Mutations at the Interface of a Small Binder and a DUF402 Domain

The target is a DUF402 domain-containing protein from Blastocatellia, and the binder is a 94-residue miniprotein.

Target sequence: MDQTIITVNSRKFDRSISRTWTCELVEADESLITLLGVFTFDVSHPNLGAIAQGTVSYEYFWQDRWYNVFRFHNPDGSLRNWYCNICMPPEFVGTTLDYIDLDIDIVIWPDGTREVLDRDEFAANAAAFKYPADIINNAETALSDVLAMIDNAEFPFS

Starting binder sequence: MKITKKEFAQQLLEKLKAQGVEVNLDDEKIDEILEALGYDPDEDEIEEPTFSVTRDPHFGIKIEIEKPSPEIEEIIVALVKALNLQNVEIKYLN

All structures and all effects on binding described here were computed by a structure prediction model; none was measured in a laboratory.

The target site is built from strand residues (I5, I6, T7, N9, R11, S18 to T22, V38, F39) and loop residues (D14, S16, I17, T40 to P46, T95). It mixes greasy side chains, many hydroxyl groups and two arginines, R11 and R19. In the starting model, the binder's last strand paired with it through the backbones of V88 and I90, which met target T20 and S18. Binder helix 3 contributed E73, V77, V80 and K81, and the loop after it contributed N84, L85 and Q86. On the far side, binder P57, H58 and F59 met target R19, S44 and P46.

Each candidate below carried one or more mutations and was compared with the reference, the best design up to that point.

1. The first candidate carried E89V. E89 sat on the binder's last strand and only brushed target S18 and R19. Scoring E89V suggested poorer binding to the target, and the reference was kept. The model gave no trustworthy placement for the new valine, so its contacts could not be read. A likely reason is that valine removed a negative charge that had sat near the positive R19.

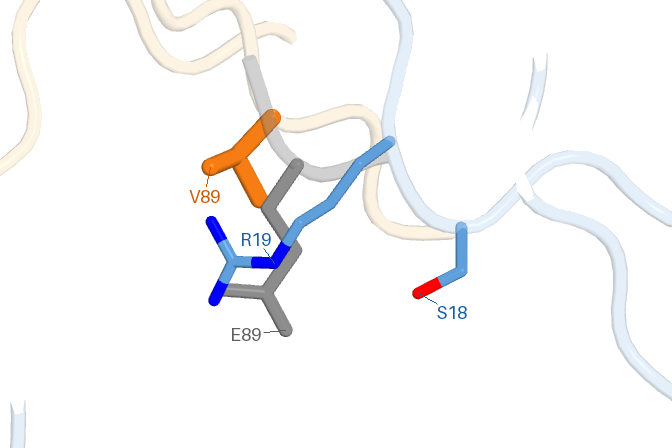
Close-up of E89V, with the old side chain in gray, the new one in orange and target residues S18 and R19 in blue. In every panel, a dashed line is a polar contact in that particular model; only those that persist from model to model count as bonds in the text.

2. The next candidate carried K81Y, in helix 3. K81 lay against target I5 and T22 and hydrogen-bonded to T95. The modeled complex suggested that K81Y, versus the reference, loosened binding to the target, so the reference stayed. No reliable pose came with the prediction. Tyrosine is aromatic and uncharged, and it probably could not replace what the long, charged lysine did here.

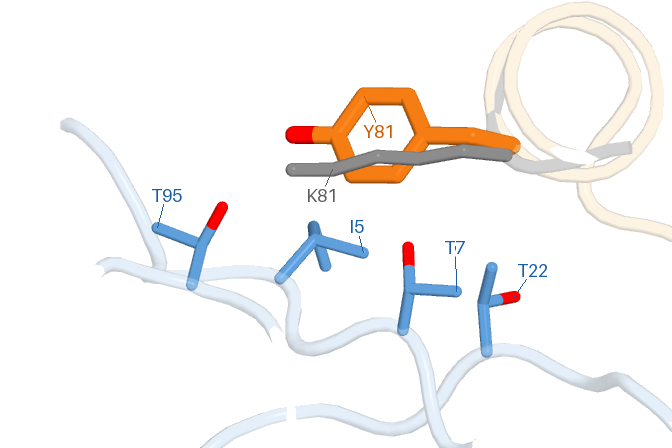
Close-up of K81Y, with target residues I5, T7, T22 and T95.

3. This candidate combined R55I+V88Y+I90L. R55 made slight contact with target F41. V88 paired backbone to backbone with T20 and covered it, while I90 paired with S18 in the same way and rested on I17. The triple mutation was expected to lower affinity for the target by a wide margin, and the reference did not change. The interface was not confidently modeled, so nothing shows which of the three mutations did the harm.

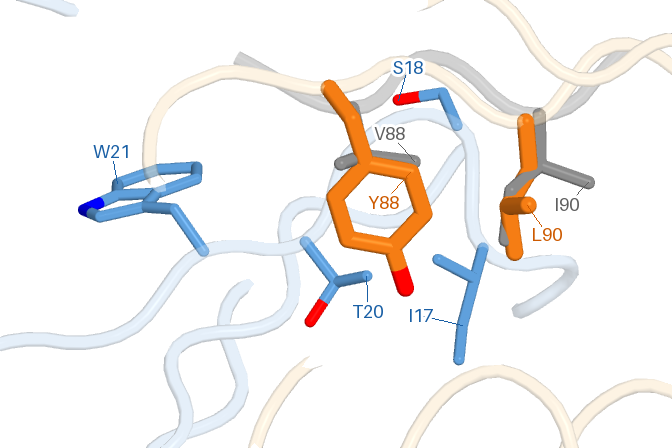
Close-up of V88Y and I90L, with target residues I17, S18, T20 and W21.

4. Here the mutations were E73Q+V77I+N87D. E73, in helix 3, formed a salt bridge with target R11 and lay over I17; V77, one turn along, covered T7; N87, in the loop before the last strand, lightly touched R19, T20, W21, F39 and V43. With all three in place, binding to the target was predicted to be far weaker than for the reference, which was retained. The new contacts could not be read with confidence. Glutamine is neutral and cannot keep a salt bridge with R11, which may be part of the loss, but the mutations were not separated.

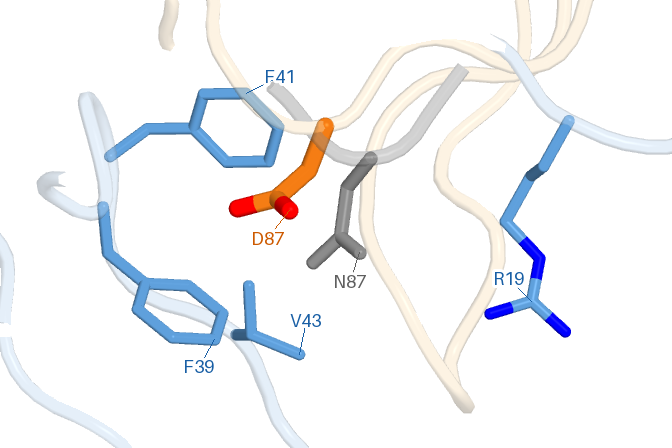
Close-up of N87D, with target residues R19, F39, F41 and V43.

5. The mutations in this candidate were F59K+V77A+Y92L. F59 pressed on target R19 and P46, V77 on T7, and Y92, near the binder's C-terminus, on S16. Relative to the reference, predicted binding deteriorated severely, and the reference carried on. Again the model offered no dependable interface. Two of the changes trimmed side chains and the third put a positive charge near R19, so any of them could have contributed.

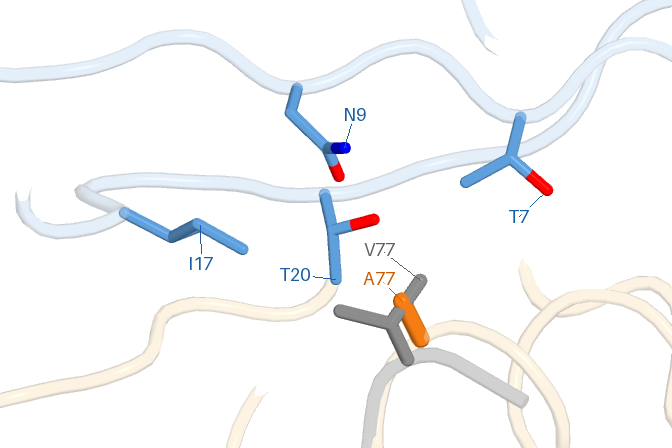
Close-up of V77A, with target residues T7, N9, I17 and T20.

6. This candidate joined H58Y+K81Y+N84D. H58 hydrogen-bonded to the backbone of target S44 and rested on P46, K81 held I5, T22 and T95 as before, and N84 hydrogen-bonded to T22. The predicted affinity class was strongly compromised, and the reference was unchanged. No pose was clear enough to interpret. K81Y had already been predicted to weaken binding alone; the shares of H58Y and N84D remain unknown.

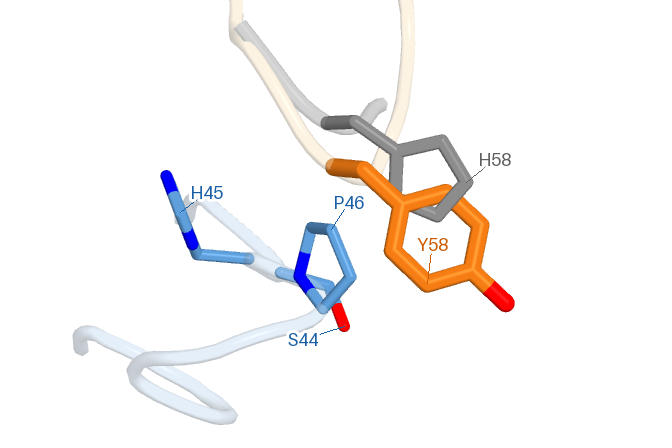
Close-up of H58Y, with target residues S44, H45 and P46.

7. A single mutation followed, N84R, in the loop just after helix 3. N84 hydrogen-bonded to target T22. Scoring N84R suggested better binding to the target, and this candidate became the new reference. R84 gave up the bond to T22 and lay along I5 instead. The likely gain is reach: arginine's longer side chain can cover a hydrophobic residue that asparagine is too short to cover.

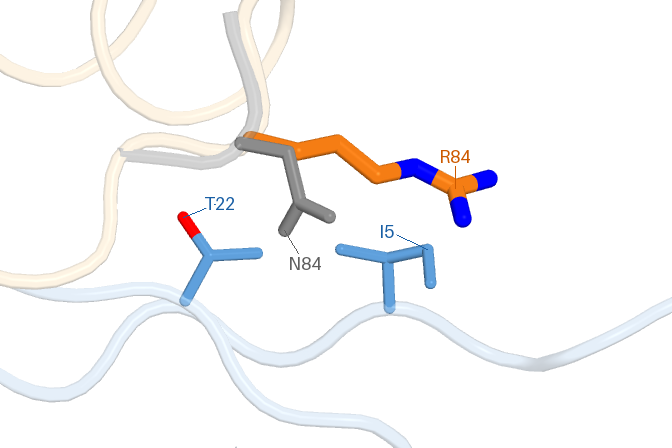
Close-up of N84R, with target residues I5 and T22.

8. I90L was then tested alone. I90, on the last strand, covered target I17 and paired through its backbone with S18. The modeled complex suggested that I90L, versus the reference, left binding to the target about the same, and the reference was kept. L90 retained the backbone pairing but lost its cover of I17. Elsewhere, binder E89 settled on R19 and V77 let go of T7. Leucine and isoleucine are similar in size and greasiness, which fits the small effect.

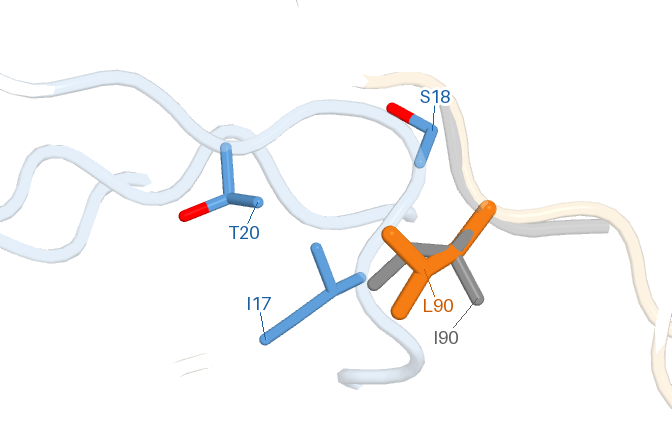
Close-up of I90L, with target residues I17, S18 and T20.

9. The next mutation was F59D. In the reference, F59 lay on target R19. The change was expected to lower affinity for the target, and it was not carried forward. D59 did not engage R19 despite its opposite charge; it made only faint contact with V43 and S44. The short, charged aspartate probably could not replace the broad aromatic surface of phenylalanine.

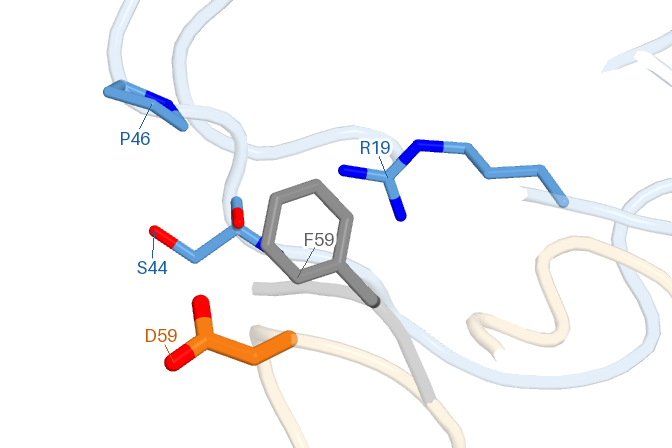
Close-up of F59D, with target residues R19, S44 and P46.

10. Position 81 was revisited with K81R. K81 rested on target I5 and hydrogen-bonded to T95. With K81R in place, binding to the target was predicted to be stronger than for the reference, and the candidate replaced it. R81 stayed on I5 and hydrogen-bonded to the backbones of I5 and T95 and to the side chains of T7 and T95, while binder V77 lost its contact with T7. Arginine keeps lysine's positive charge but has more hydrogen-bonding groups, which probably suits this polar pocket edge.

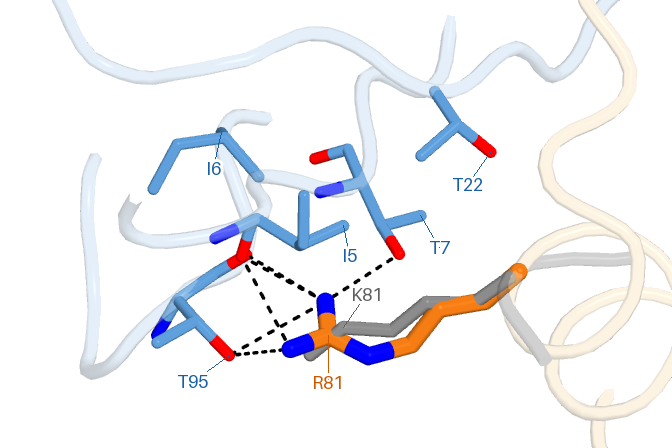
Close-up of K81R, with target residues I5, I6, T7, T22 and T95.

11. This candidate carried F59Y. In the current reference, F59 had only a light touch on target R19. Relative to the reference, predicted binding persisted essentially unchanged, so the reference stayed. Y59 rested on P46. Tyrosine keeps the aromatic ring and adds a hydroxyl group, so a near-neutral result is unsurprising.

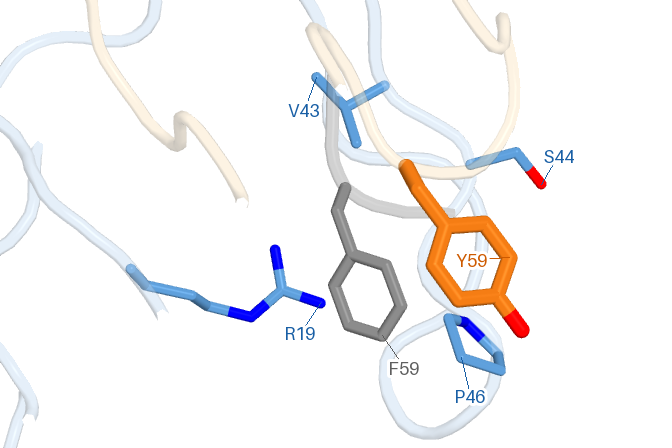
Close-up of F59Y, with target residues R19, V43, S44 and P46.

12. R84N restored the original residue at position 84. R84 lay against target I5. The predicted affinity class was strongly compromised, and R84 was retained. N84 again hydrogen-bonded to T22 but no longer covered I5. The backbone bond to S44 also shifted from binder P57 to H58. The result agrees with the earlier gain from N84R and suggests that contact with I5 matters more here than asparagine's bond to T22.

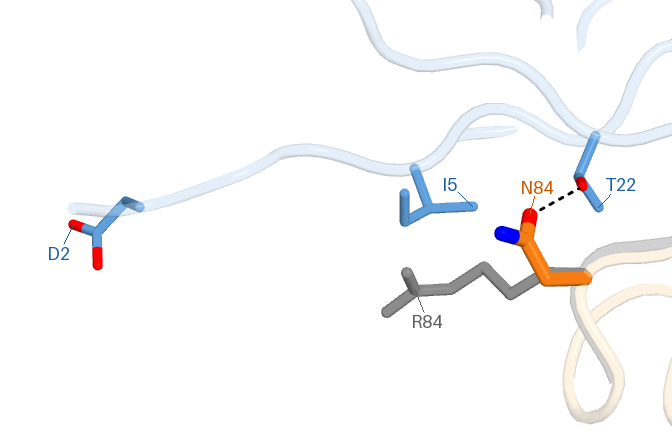
Close-up of R84N, with target residues D2, I5 and T22.

13. The mutation here was N87Q. N87 lay against target F39. Scoring N87Q suggested better binding to the target, and the candidate became the reference. Q87 covered both F39 and F41 and hydrogen-bonded to the backbones of T40 and F41. Neighboring Q86 gained a bond to the backbone of T22 and contact with T40. Glutamine has the same amide group as asparagine on a longer side chain, which probably let it reach further along the loop.

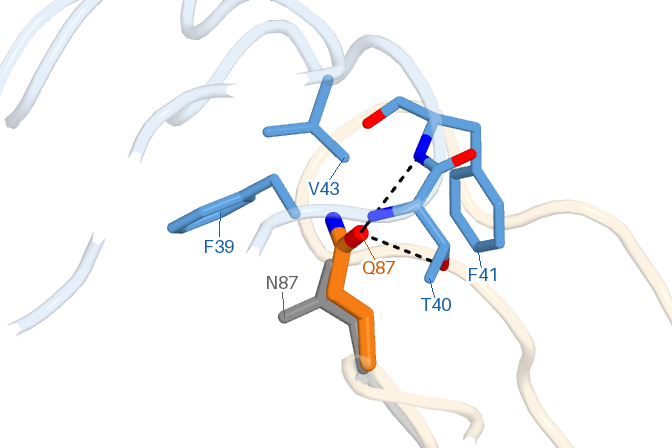
Close-up of N87Q, with target residues F39, T40, F41 and V43.

14. Three mutations came together in F59Y+P68K+R84Q. F59 lay on target R19, P68 had no steady contact with the target, and R84 covered I5. The modeled complex suggested that the trio, versus the reference, tightened binding to the target, and all three were carried forward. Y59 covered R19 and hydrogen-bonded to it, K68 formed a salt bridge with D14, and Q84 stayed on I5 while its backbone hydrogen-bonded to T22. F59Y had been about neutral alone in an earlier reference, but P68K and R84Q were never isolated, so the gain belongs to the set.

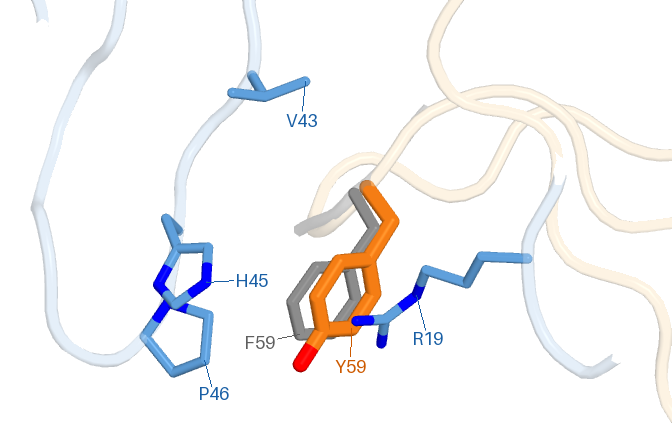
Close-up of F59Y, with target residues R19, V43, H45 and P46.

15. This candidate carried V80P, in helix 3. V80 covered target T20. V80P was expected to lower affinity for the target greatly, and the reference stood. P80 had no steady contact with the target. Binder R81 and Q84 both lost I5, and Q84 lost its backbone bond to T22, although H58 gained a bond to the backbone of S44. Proline tends to disrupt helices, which may explain why the neighbors suffered too.

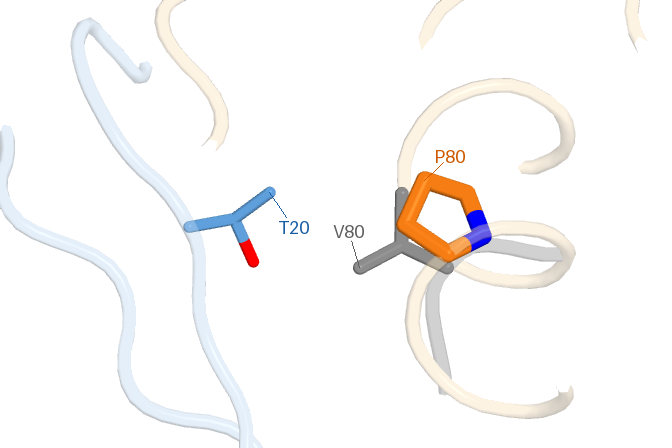
Close-up of V80P, with target residue T20.

The best design overall was therefore the F59Y+P68K+R84Q candidate, predicted to bind far better than the start. It differed from the start by F59Y, P68K, K81R, N84Q and N87Q.

Final binder sequence: MKITKKEFAQQLLEKLKAQGVEVNLDDEKIDEILEALGYDPDEDEIEEPTFSVTRDPHYGIKIEIEKKSPEIEEIIVALVRALQLQQVEIKYLN

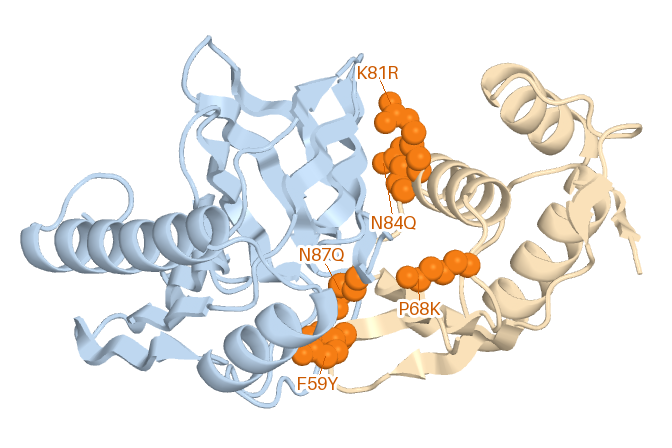
The whole final complex, with the target in pale blue, the binder in pale orange and the side chains that differ from the start as orange spheres.

What this target wants from a binder

The predictions favor a last strand that pairs with target S18 and T20 through the backbones of I90 and V88. At 90, leucine served about as well as isoleucine. At 89, glutamate was preferred to valine, perhaps for its charge near R19.

Position 81 favors a long, positive side chain rich in hydrogen-bonding groups: arginine was predicted better than lysine, and tyrosine worse. Position 84 favors a side chain long enough to cover I5. Arginine did this, and glutamine did so within a successful set, whereas asparagine fell short. Position 87 favors glutamine over asparagine, to span F39 through F41.

Position 59 favors an aromatic ring beside R19 and P46. Phenylalanine and tyrosine were about equal when compared directly, and aspartate was worse. Position 80 favors valine over proline, which is best avoided within this helix.

Other lessons are less certain. E73 appears useful for its salt bridge with R11, and K68 for its own with D14, but neither position was tested alone. The same doubt covers the changes tried at 55, 58, 77, 88 and 92, which were seen only in combinations predicted to bind much more weakly.